User: I'm looking at an antibody Fv against the LexA family transcriptional regulator from Escherichia coli. Which part of the target does it cover?

Target sequence: MTTLTQCQQQVLDMLISYQKERGFPPTNQEVATMLGYRSVNAAVEHLRALEKKGVITIKRGVARGITLHTAVPDDDRDGAGLTRSLM

Starting antibody, the first reference: VH: QVQLQESGPGLVKPSETLSLTCTVSGYSITRFAYWNWIRQPFGKGLEWMGYISYSGTTNFNPSLKNRVTISRDTSKNQFSLKLSSVTAADTAVYYCARSMGLLKFDYWGQGTTVTVSS VL: DIQMTQSPSSLSASVGDRVTITCRASQDIEKDLNWYQQKPGKAPKLLIYYADNLESGVPSRFSGSGSGTDYTFTISSLQPEDIATYFCQQYYESPDTFGGGTKLEIK

In silico complex, binder last:
Amino acid sequence: MTTLTQCQQQVLDMLISYQKERGFPPTNQEVATMLGYRSVNAAVEHLRALEKKGVITIKRGVARGITLHTAVPDDDRDGAGLTRSLM
Amino acid sequence: QVQLQESGPGLVKPSETLSLTCTVSGYSITRFAYWNWIRQPFGKGLEWMGYISYSGTTNFNPSLKNRVTISRDTSKNQFSLKLSSVTAADTAVYYCARSMGLLKFDYWGQGTTVTVSS
Amino acid sequence: DIQMTQSPSSLSASVGDRVTITCRASQDIEKDLNWYQQKPGKAPKLLIYYADNLESGVPSRFSGSGSGTDYTFTISSLQPEDIATYFCQQYYESPDTFGGGTKLEIK
């Protein structure tokens, strides 16, 4: 559950960076814009992939409803960067 | 409008270090994006070499990991490639390219040919 | 590394023809795939992102589809300016890998 693809890690890094700078999560449209996507649906598919992996929760029907989760450290120590970002 | 332009020597001797610079205009390399080097040997496909991110984090193709260094100079809005211990197999067109978090390469330089020859 | 197998390697078609190019990934890449056009002596140009989304400014005759391991790129009605090499690129997992390309010529 804590192993992300390259694509998933980069989307997560963007969410973390946005929330650190702004103090709140981006909307779905803002995610699409930052990824350079015209399609909000394509952006939402990436967000749902992160939710399936358990690193975010998306509250339906709520603008700015993305919640970043605290990462659980991996036994092989490869997850240190993600854990630090979420703290 | 975002533009990327490669520069550097077109001829490099075997065993030496290939060094290229990409100059970016119209977008700060410290804004969210990834700054990539991609090469294309003559008559062959494209090979992703690595990137340096907006925050300075690097990621390299494992097949090139021990030979590739990517760095940046944020004051000049430039990022650079070094490839050590080159052989004739490193002869290629080298491109710099921007990606937006999904390695969607939306802006490319025009490419520069580097030949490795005695 | 994820291997991308692209076919055909070359293709000759007439203006107005429907053209189809395929890429097969060595594992499920969950639509993390782009399509590029490259004209001789020029840098690649992004046409399709995330398997089936048209990049801004790209004509609607270009399209993409697919999921899992099998992806398809289509030109609905070939135009003379479409002479180029086309290739796919996966970004599901590092390192990025590209298909071998399809050289498209007009009869």
């Amino acid at each position: 559950m804590t192993t992300l693809t390259q694509c998933q890690q980069q989307v997560l890094d963007m969410l973390i960076s946005y929330q650190k700078e702004r103090g709140f999560p981006p909307t779905n449209q803002e995610v699409a814009t930052m990824l350079g996507y015209r399609s909000v649906n394509a952006a939402v598919e990436h967000l749902r992939a992160l939710e399936k992996k358990g690193v975010i929760t998306i509250k339906r029907g709520v603008a700015r409803g993305i919640t970043l989760h605290t990462a659980v450290p991996d036994d092989d120590r490869d997850g240190a960067g993600l854990t630090r970002s979420l703290m | 409008q975002v533009q990327l332009q490669e520069s550097g020597p077109g001829l490099v001797k075997p065993s030496e270090t290939l060094s290229l610079t990409c100059t970016v205009s119209g977008y700060s390399i410290t804004r969210f994006a990834y700054w990539n080097w991609i090469r294309q040997p003559f008559g062959k496909g494209l090979e992703w070499m690595g990137y340096i991110s907006y925050s300075g984090t690097t990621n390299f193709n494992p097949s090139l990991k021990n030979r590739v260094t990517i760095s940046r100079d944020t004051s000049k809005n430039q990022f650079s490639l070094k490839l050590s211990s080159v052989t004739a197999a490193d002869t290629a067109v080298y491109y710099c390219a921007r990606s937006m978090g999904l390695l969607k390469f939306d802006y490319w330089g025009q490419g520069t040919t580097v030949t490795v020859s005695s | 590394d994820i291997q991308m197998t692209q076919s055909p390697s070359s293709l000759s078609a007439s203006v107005g023809d429907r053209v189809t190019i395929t890429c097969r990934a060595s594992q499920d890449i969950e639509k993390d795939l782009n399509w590029y056009q490259q004209k001789p002596g020029k840098a690649p140009k992004l046409l399709i992102y995330y398997a089936d989304n048209l990049e801004s400014g790209v004509p609607s005759r270009f399209s993409g589809s697919g999921s899992g391991t099998d992806y398809t790129f289509t030109i609905s009605s070939l135009q003379p300016e479409d002479i180029a090499t086309y290739f796919c690129q996966q970004y599901y997992e590092s390192p990025d890998t590209f298909g071998g390309g399809t050289k498209l010529e007009i009869k």

Model: It covers a mostly helical face. Q6, C7, Q10, V11, M14 and S17 lie along one side, M34 and L35 lead into a loop at G36 and Y37, and A42, E45 and H46 sit beyond it. So greasy patches, polar glutamines, an aromatic ring and an acid are all within reach. HC F32 rests on M14, HC L102 on C7, Y37 and H46, and LC K31 pairs with E45. Numbering runs sequentially along each chain. Everything said here about structure or binding is computed; none of it has been measured.

User: If LC S56R and LC Y91D were made together, would predicted binding suffer?

Model: Yes, it would suffer, so the reference stays. S56 in CDR-L2 only grazes R38. Y91 in CDR-L3 lies on C7 and hydrogen-bonds to Y37. The mutant can't be placed reliably on the target, so its new contacts can't be read. Swapping Y for D removes an aromatic ring and adds a charge, which may cost the C7 contact, but the two swaps aren't separated.

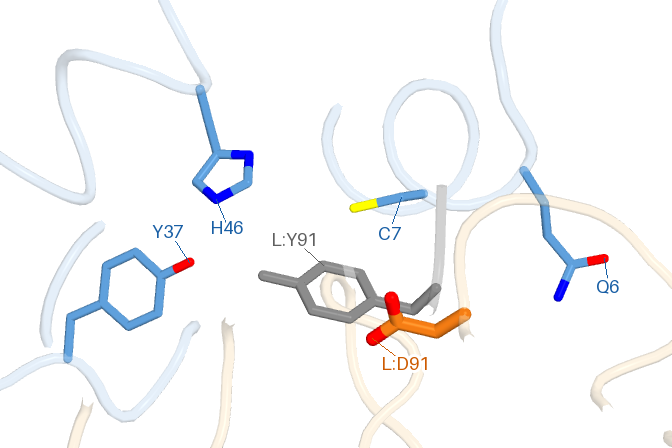
LC Y91D, old side chain gray and new one orange, near target residues Q6, C7, Y37 and H46 in blue. The close-ups each come from a single predicted structure, whose polar contacts are dashed; the text goes by what most predictions agree on, which may be fewer bonds.

User: Does the mutant with HC N59D and LC D96Y bind more tightly than the reference?

Model: No; predicted binding is far weaker, and the reference is unchanged. HC N59, in CDR-H2, only brushes Q6, while LC D96, in CDR-L3, hydrogen-bonds to Q6. With both swaps the model finds no dependable placement. Y96 is much bulkier than D and lacks its charge, so the Q6 contact is probably hard to keep, though N59D may share the blame.

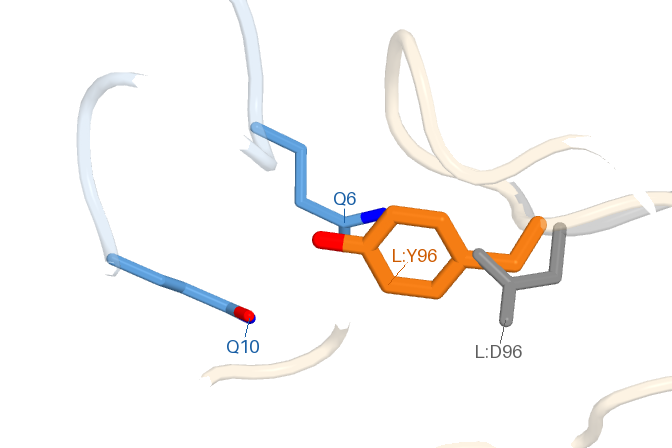
LC D96Y laid onto the earlier design's pose, with target residues Q6 and Q10.

User: How does binding shift, if at all, with LC Y49F and LC N53K?

Model: It doesn't shift noticeably in the prediction, so the reference stays. Y49, a framework residue beside CDR-L2, lies against Y37 and hydrogen-bonds to the backbone of R38 and S39. F49 loses those bonds but still covers Y37 and reaches G36. K53 now rests on Y37, where N53 only skims S39 and A42. Elsewhere HC Y34 gains a hydrogen bond to D13, while LC K31 loses its salt bridge with E45. The gains and losses plausibly cancel.

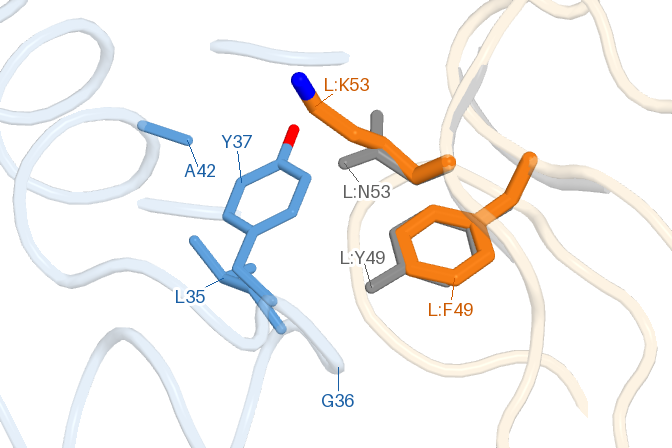
LC Y49F and LC N53K, with the old binder laid onto the new pose, near target residues L35, G36, Y37 and A42.

User: If HC L102Y and LC D96E were made, would binding to the target suffer?

Model: Yes, the model expects weaker binding, and the reference stays. HC L102, in CDR-H3, sits among C7, Y37 and H46; LC D96 bonds to Q6. The mutant has no trustworthy placement. Y102 is larger than L, and E96 is longer than D while keeping the charge, so size is a possible problem at both positions. Neither swap is tested alone.

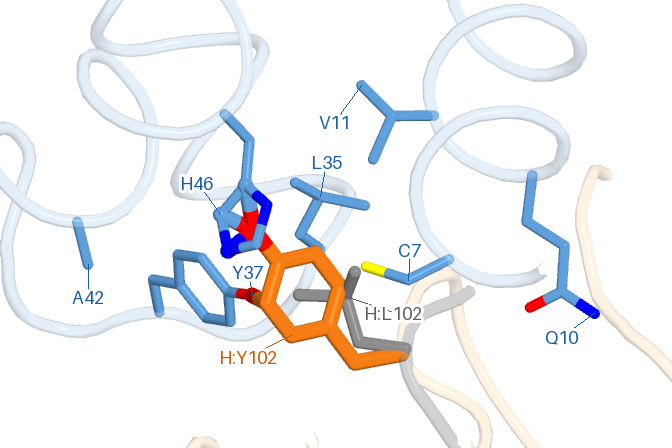
HC L102Y near target residues C7, Q10, V11, L35, Y37, A42 and H46.

User: What about HC S53Y with HC L102T? Does that mutant bind more tightly than the reference?

Model: Yes, it is predicted to bind more tightly, and both swaps carry forward. S53, in CDR-H2, has no steady target contact, and Y53 adds only a light touch on D13 and M14. T102 keeps L102's contacts with C7, Y37 and H46, then adds L35 and a hydrogen bond to Y37. A small side chain with a polar group seems to suit this mixed pocket, though Y53 may contribute.

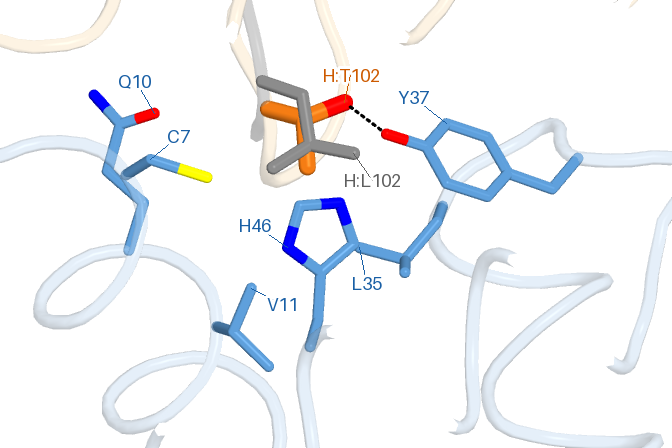
HC L102T near target residues C7, Q10, V11, L35, Y37 and H46.

User: How would binding shift with LC Y49F and LC Y91S on this new reference?

Model: It shifts downward in the prediction, so the reference keeps Y at both positions. F49 still covers Y37 but gives up the bonds to the R38 and S39 backbone. S91 keeps its own backbone bond to Q6 but loses the contact with C7, as expected for such a small side chain. The T102 bond to Y37 and the LC Y50 bond to E45 also disappear. The pairing can't show which swap matters more.

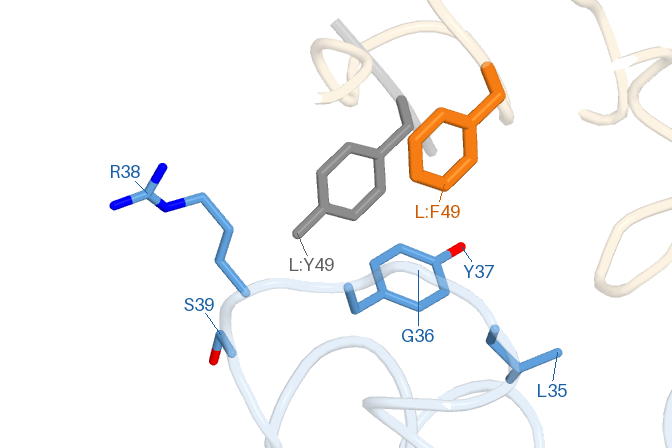
LC Y49F near target residues L35, G36, Y37, R38 and S39.

User: If HC T57K and HC G101E were made, would binding suffer?

Model: Yes, severely, according to the prediction, and neither swap is kept. T57, in CDR-H2, rests on R77. G101, in CDR-H3, lightly touches C7, Q10, V11 and L35. The mutant can't be placed with confidence. K57 would put a positive charge near R77, and E101 a negative one beside the greasy V11 and L35; either could hurt.

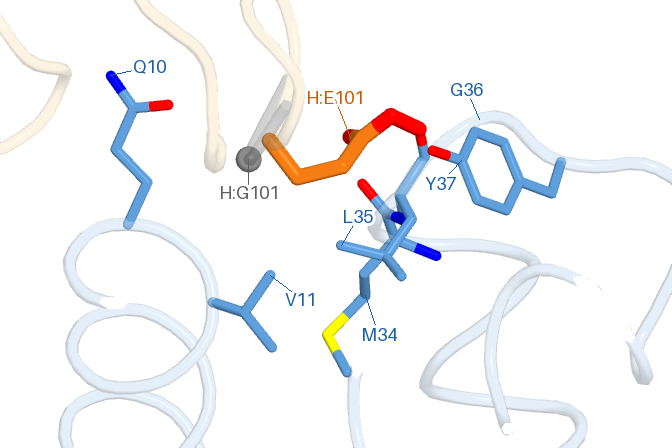
HC G101E near target residues Q10, V11, M34, L35, G36 and Y37.

User: Does the mutant with HC G101I and LC Y50R bind more tightly than the reference?

Model: No; predicted binding is much weaker, and the reference holds. I101 does gain contact with L35 and Y37. R50 forms a salt bridge with E45, but Y50's contacts with Y37, A42 and H46 go, and so does K31's salt bridge with that same E45. T102 also loses its bond to Y37 and its contact with H46. The new charge pair seems to replace an existing one rather than add to it.

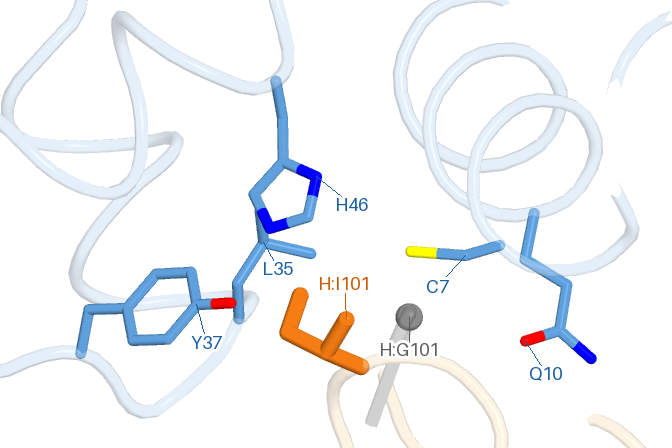
HC G101I near target residues C7, Q10, L35, Y37 and H46.

User: How does binding shift if HC G101 becomes P, together with LC E55Q?

Model: It shifts upward in the prediction, so P101 and Q55 join the reference. P101 makes firm contact with Q10, V11, M14 and L35, where G101 only grazed its neighbors. Q55, in CDR-L2, touches G36 as lightly as E55 did. HC L103 loses its contact with Q6. The compact, nonpolar P plausibly suits this greasy patch, although Q55 isn't ruled out as a contributor.

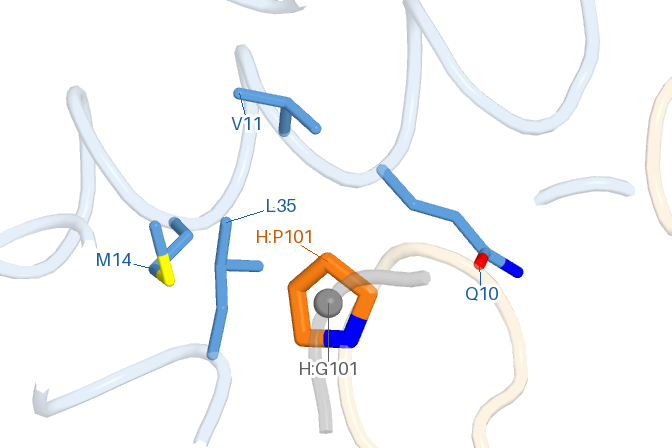
HC G101P near target residues Q10, V11, M14 and L35.

User: If LC N53Y and LC Y92D were made, would binding suffer?

Model: Yes, the predicted loss is large, and the reference stays as it is. Y53 actually gains ground, covering S39 and A42 and bonding to E45. D92, in CDR-L3, keeps the backbone-to-backbone bond with Q6 but loses Y92's contact with T5. Losing that aromatic surface may matter, yet the contacts don't fully explain so large a drop.

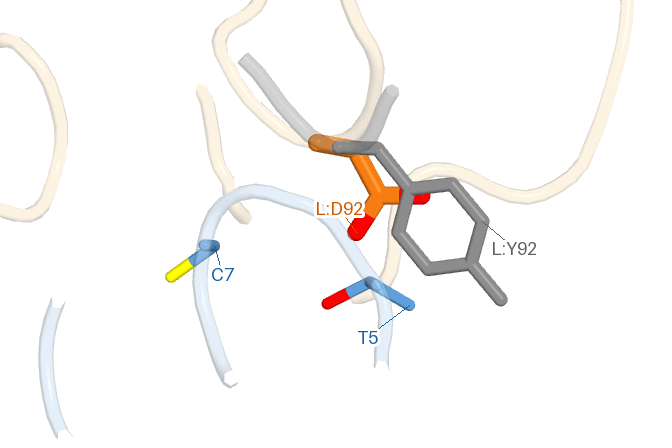
LC Y92D near target residues T5 and C7.

User: Does the mutant with LC Y49H and LC Y91N bind more tightly than the reference?

Model: Yes, the prediction favors it, and both swaps carry forward. H49 covers G36 and Y37 and hydrogen-bonds to the G36 backbone, replacing Y49's bonds to R38 and S39. N91 gives up C7 but bonds to the side of Q6 and Q10, keeping its backbone bond to Q6. The whole binder also shifts position, so the gain can't be pinned to one swap. Polar groups at both sites plausibly help.

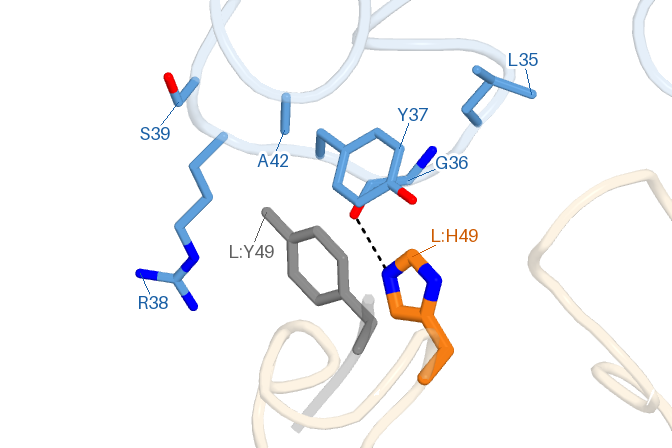
LC Y49H near target residues L35, G36, Y37, R38, S39 and A42.

User: How would binding shift with HC F32L and LC S94T?

Model: It shifts sharply downward in the prediction, and F32 and S94 remain. F32, in CDR-H1, spans D13, M14 and S17; L32 holds only M14. T94 touches Q6 as faintly as S94 did. HC L103 also loses L35 and G36. The smaller, non-aromatic L probably can't cover what F covers, though S94T comes along with it.

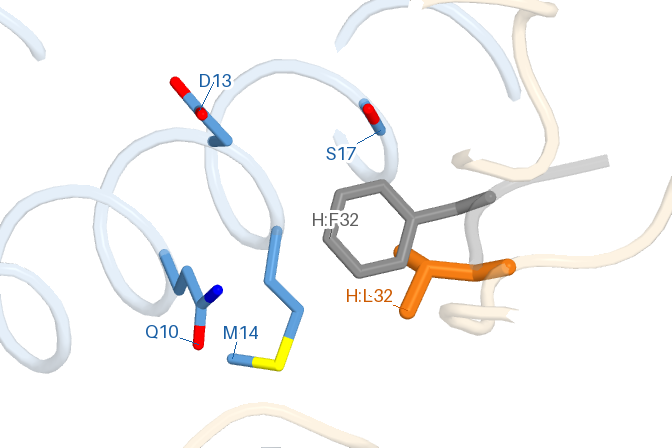
HC F32L near target residues Q10, D13, M14 and S17.

User: If HC F32Q and HC Y34L were made, would binding suffer?

Model: Yes, badly, by the model's account, so the reference stays. F32 covers D13, M14 and S17, and its neighbor Y34 lies on Q10. With both replaced, no reliable placement emerges. The swaps remove two aromatic rings from CDR-H1 at once, a plausible cause, but their separate shares are unknown.

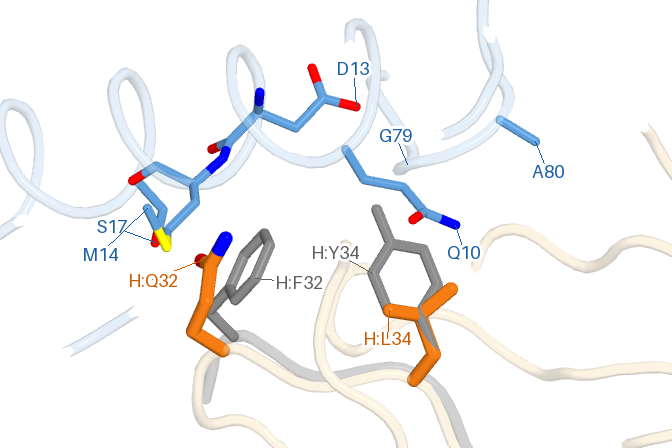
HC F32Q and HC Y34L laid onto the earlier design's pose, near target residues Q10, D13, M14, S17, G79 and A80.

User: Does the mutant with HC Y53F and LC N91F bind more tightly than the reference?

Model: Yes, it is predicted to bind more tightly, and both swaps are kept. F53 only skims D13, where Y53 rested on G79. F91 gives up N91's side-chain bonds to Q6 and Q10, retains the backbone bond to Q6, and covers C7. K31 gains a salt bridge with E45, and T102 a bond to Y37. The broad, nonpolar ring plausibly suits C7, but the swaps aren't separated.

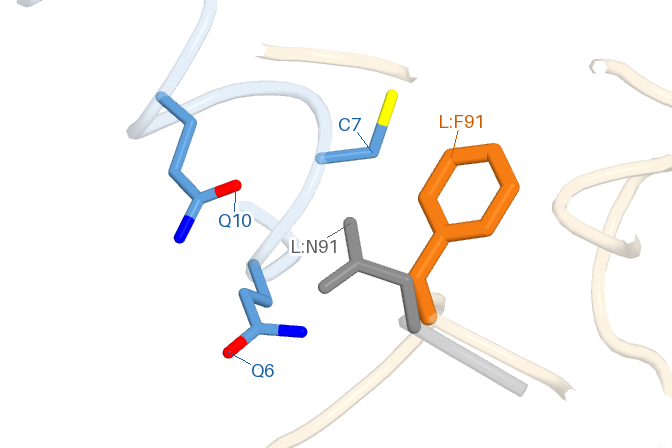
LC N91F near target residues Q6, C7 and Q10.

User: How does binding shift with HC Y54H and LC Q55E?

Model: It shifts downward in the prediction, so Y54 and Q55 stay. Y54, in CDR-H2, hydrogen-bonds to S17, while H54 merely grazes it. E55 gains a backbone bond to R38, but H49 loses its bond to the G36 backbone and T102 its bond to the L35 backbone. The lost polar contacts may outweigh the gains; which swap is responsible stays open.

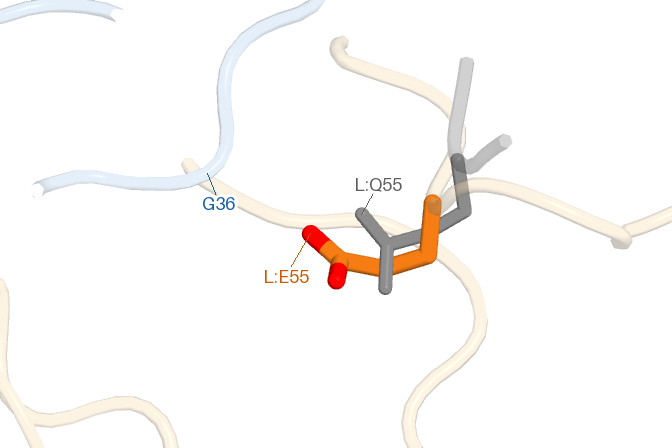
LC Q55E near target residue G36.

User: Which design comes out best overall?

Model: The reference carrying HC S53F, G101P and L102T with LC Y49H, E55Q and Y91F. It is predicted to bind far better than the starting antibody, with a confidently modelled interface.

Best design: VH: QVQLQESGPGLVKPSETLSLTCTVSGYSITRFAYWNWIRQPFGKGLEWMGYIFYSGTTNFNPSLKNRVTISRDTSKNQFSLKLSSVTAADTAVYYCARSMPTLKFDYWGQGTTVTVSS VL: DIQMTQSPSSLSASVGDRVTITCRASQDIEKDLNWYQQKPGKAPKLLIHYADNLQSGVPSRFSGSGSGTDYTFTISSLQPEDIATYFCQQFYESPDTFGGGTKLEIK

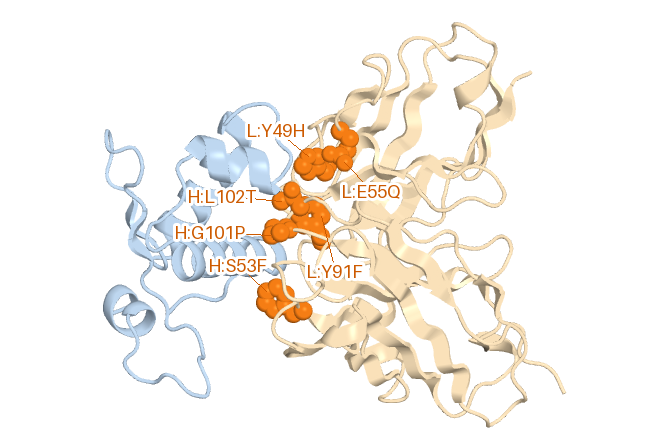
The whole complex, target pale blue and binder pale orange, with side chains changed from the start as orange spheres.

User: So what does this target want from a binder?

Model: The predictions favor an aromatic ring at HC F32 to cover D13, M14 and S17; both L and Q accompany large losses. Y34 on Q10 and Y54 bonded to S17 also look worth keeping, on thinner evidence.

In CDR-H3, position 101 favors compact, nonpolar P against V11, M14 and L35, while E and I both appear in much weaker mutants. Position 102 favors small, polar T near Y37 and H46 over bulky Y.

On the light chain, H49 suits G36 and Y37, while F49 does no better than Y. Position 91 does well with F on C7 or with N bonded to Q6 and Q10, but not with S or D. Keep Y92 on T5 and D96 on Q6, and keep Y50 and K31 sharing E45.

Avoid charge beside the greasy patch, a second positive charge competing for E45, and bulk at D96. Most swaps are tested in pairs, so these are leanings, not proven rules.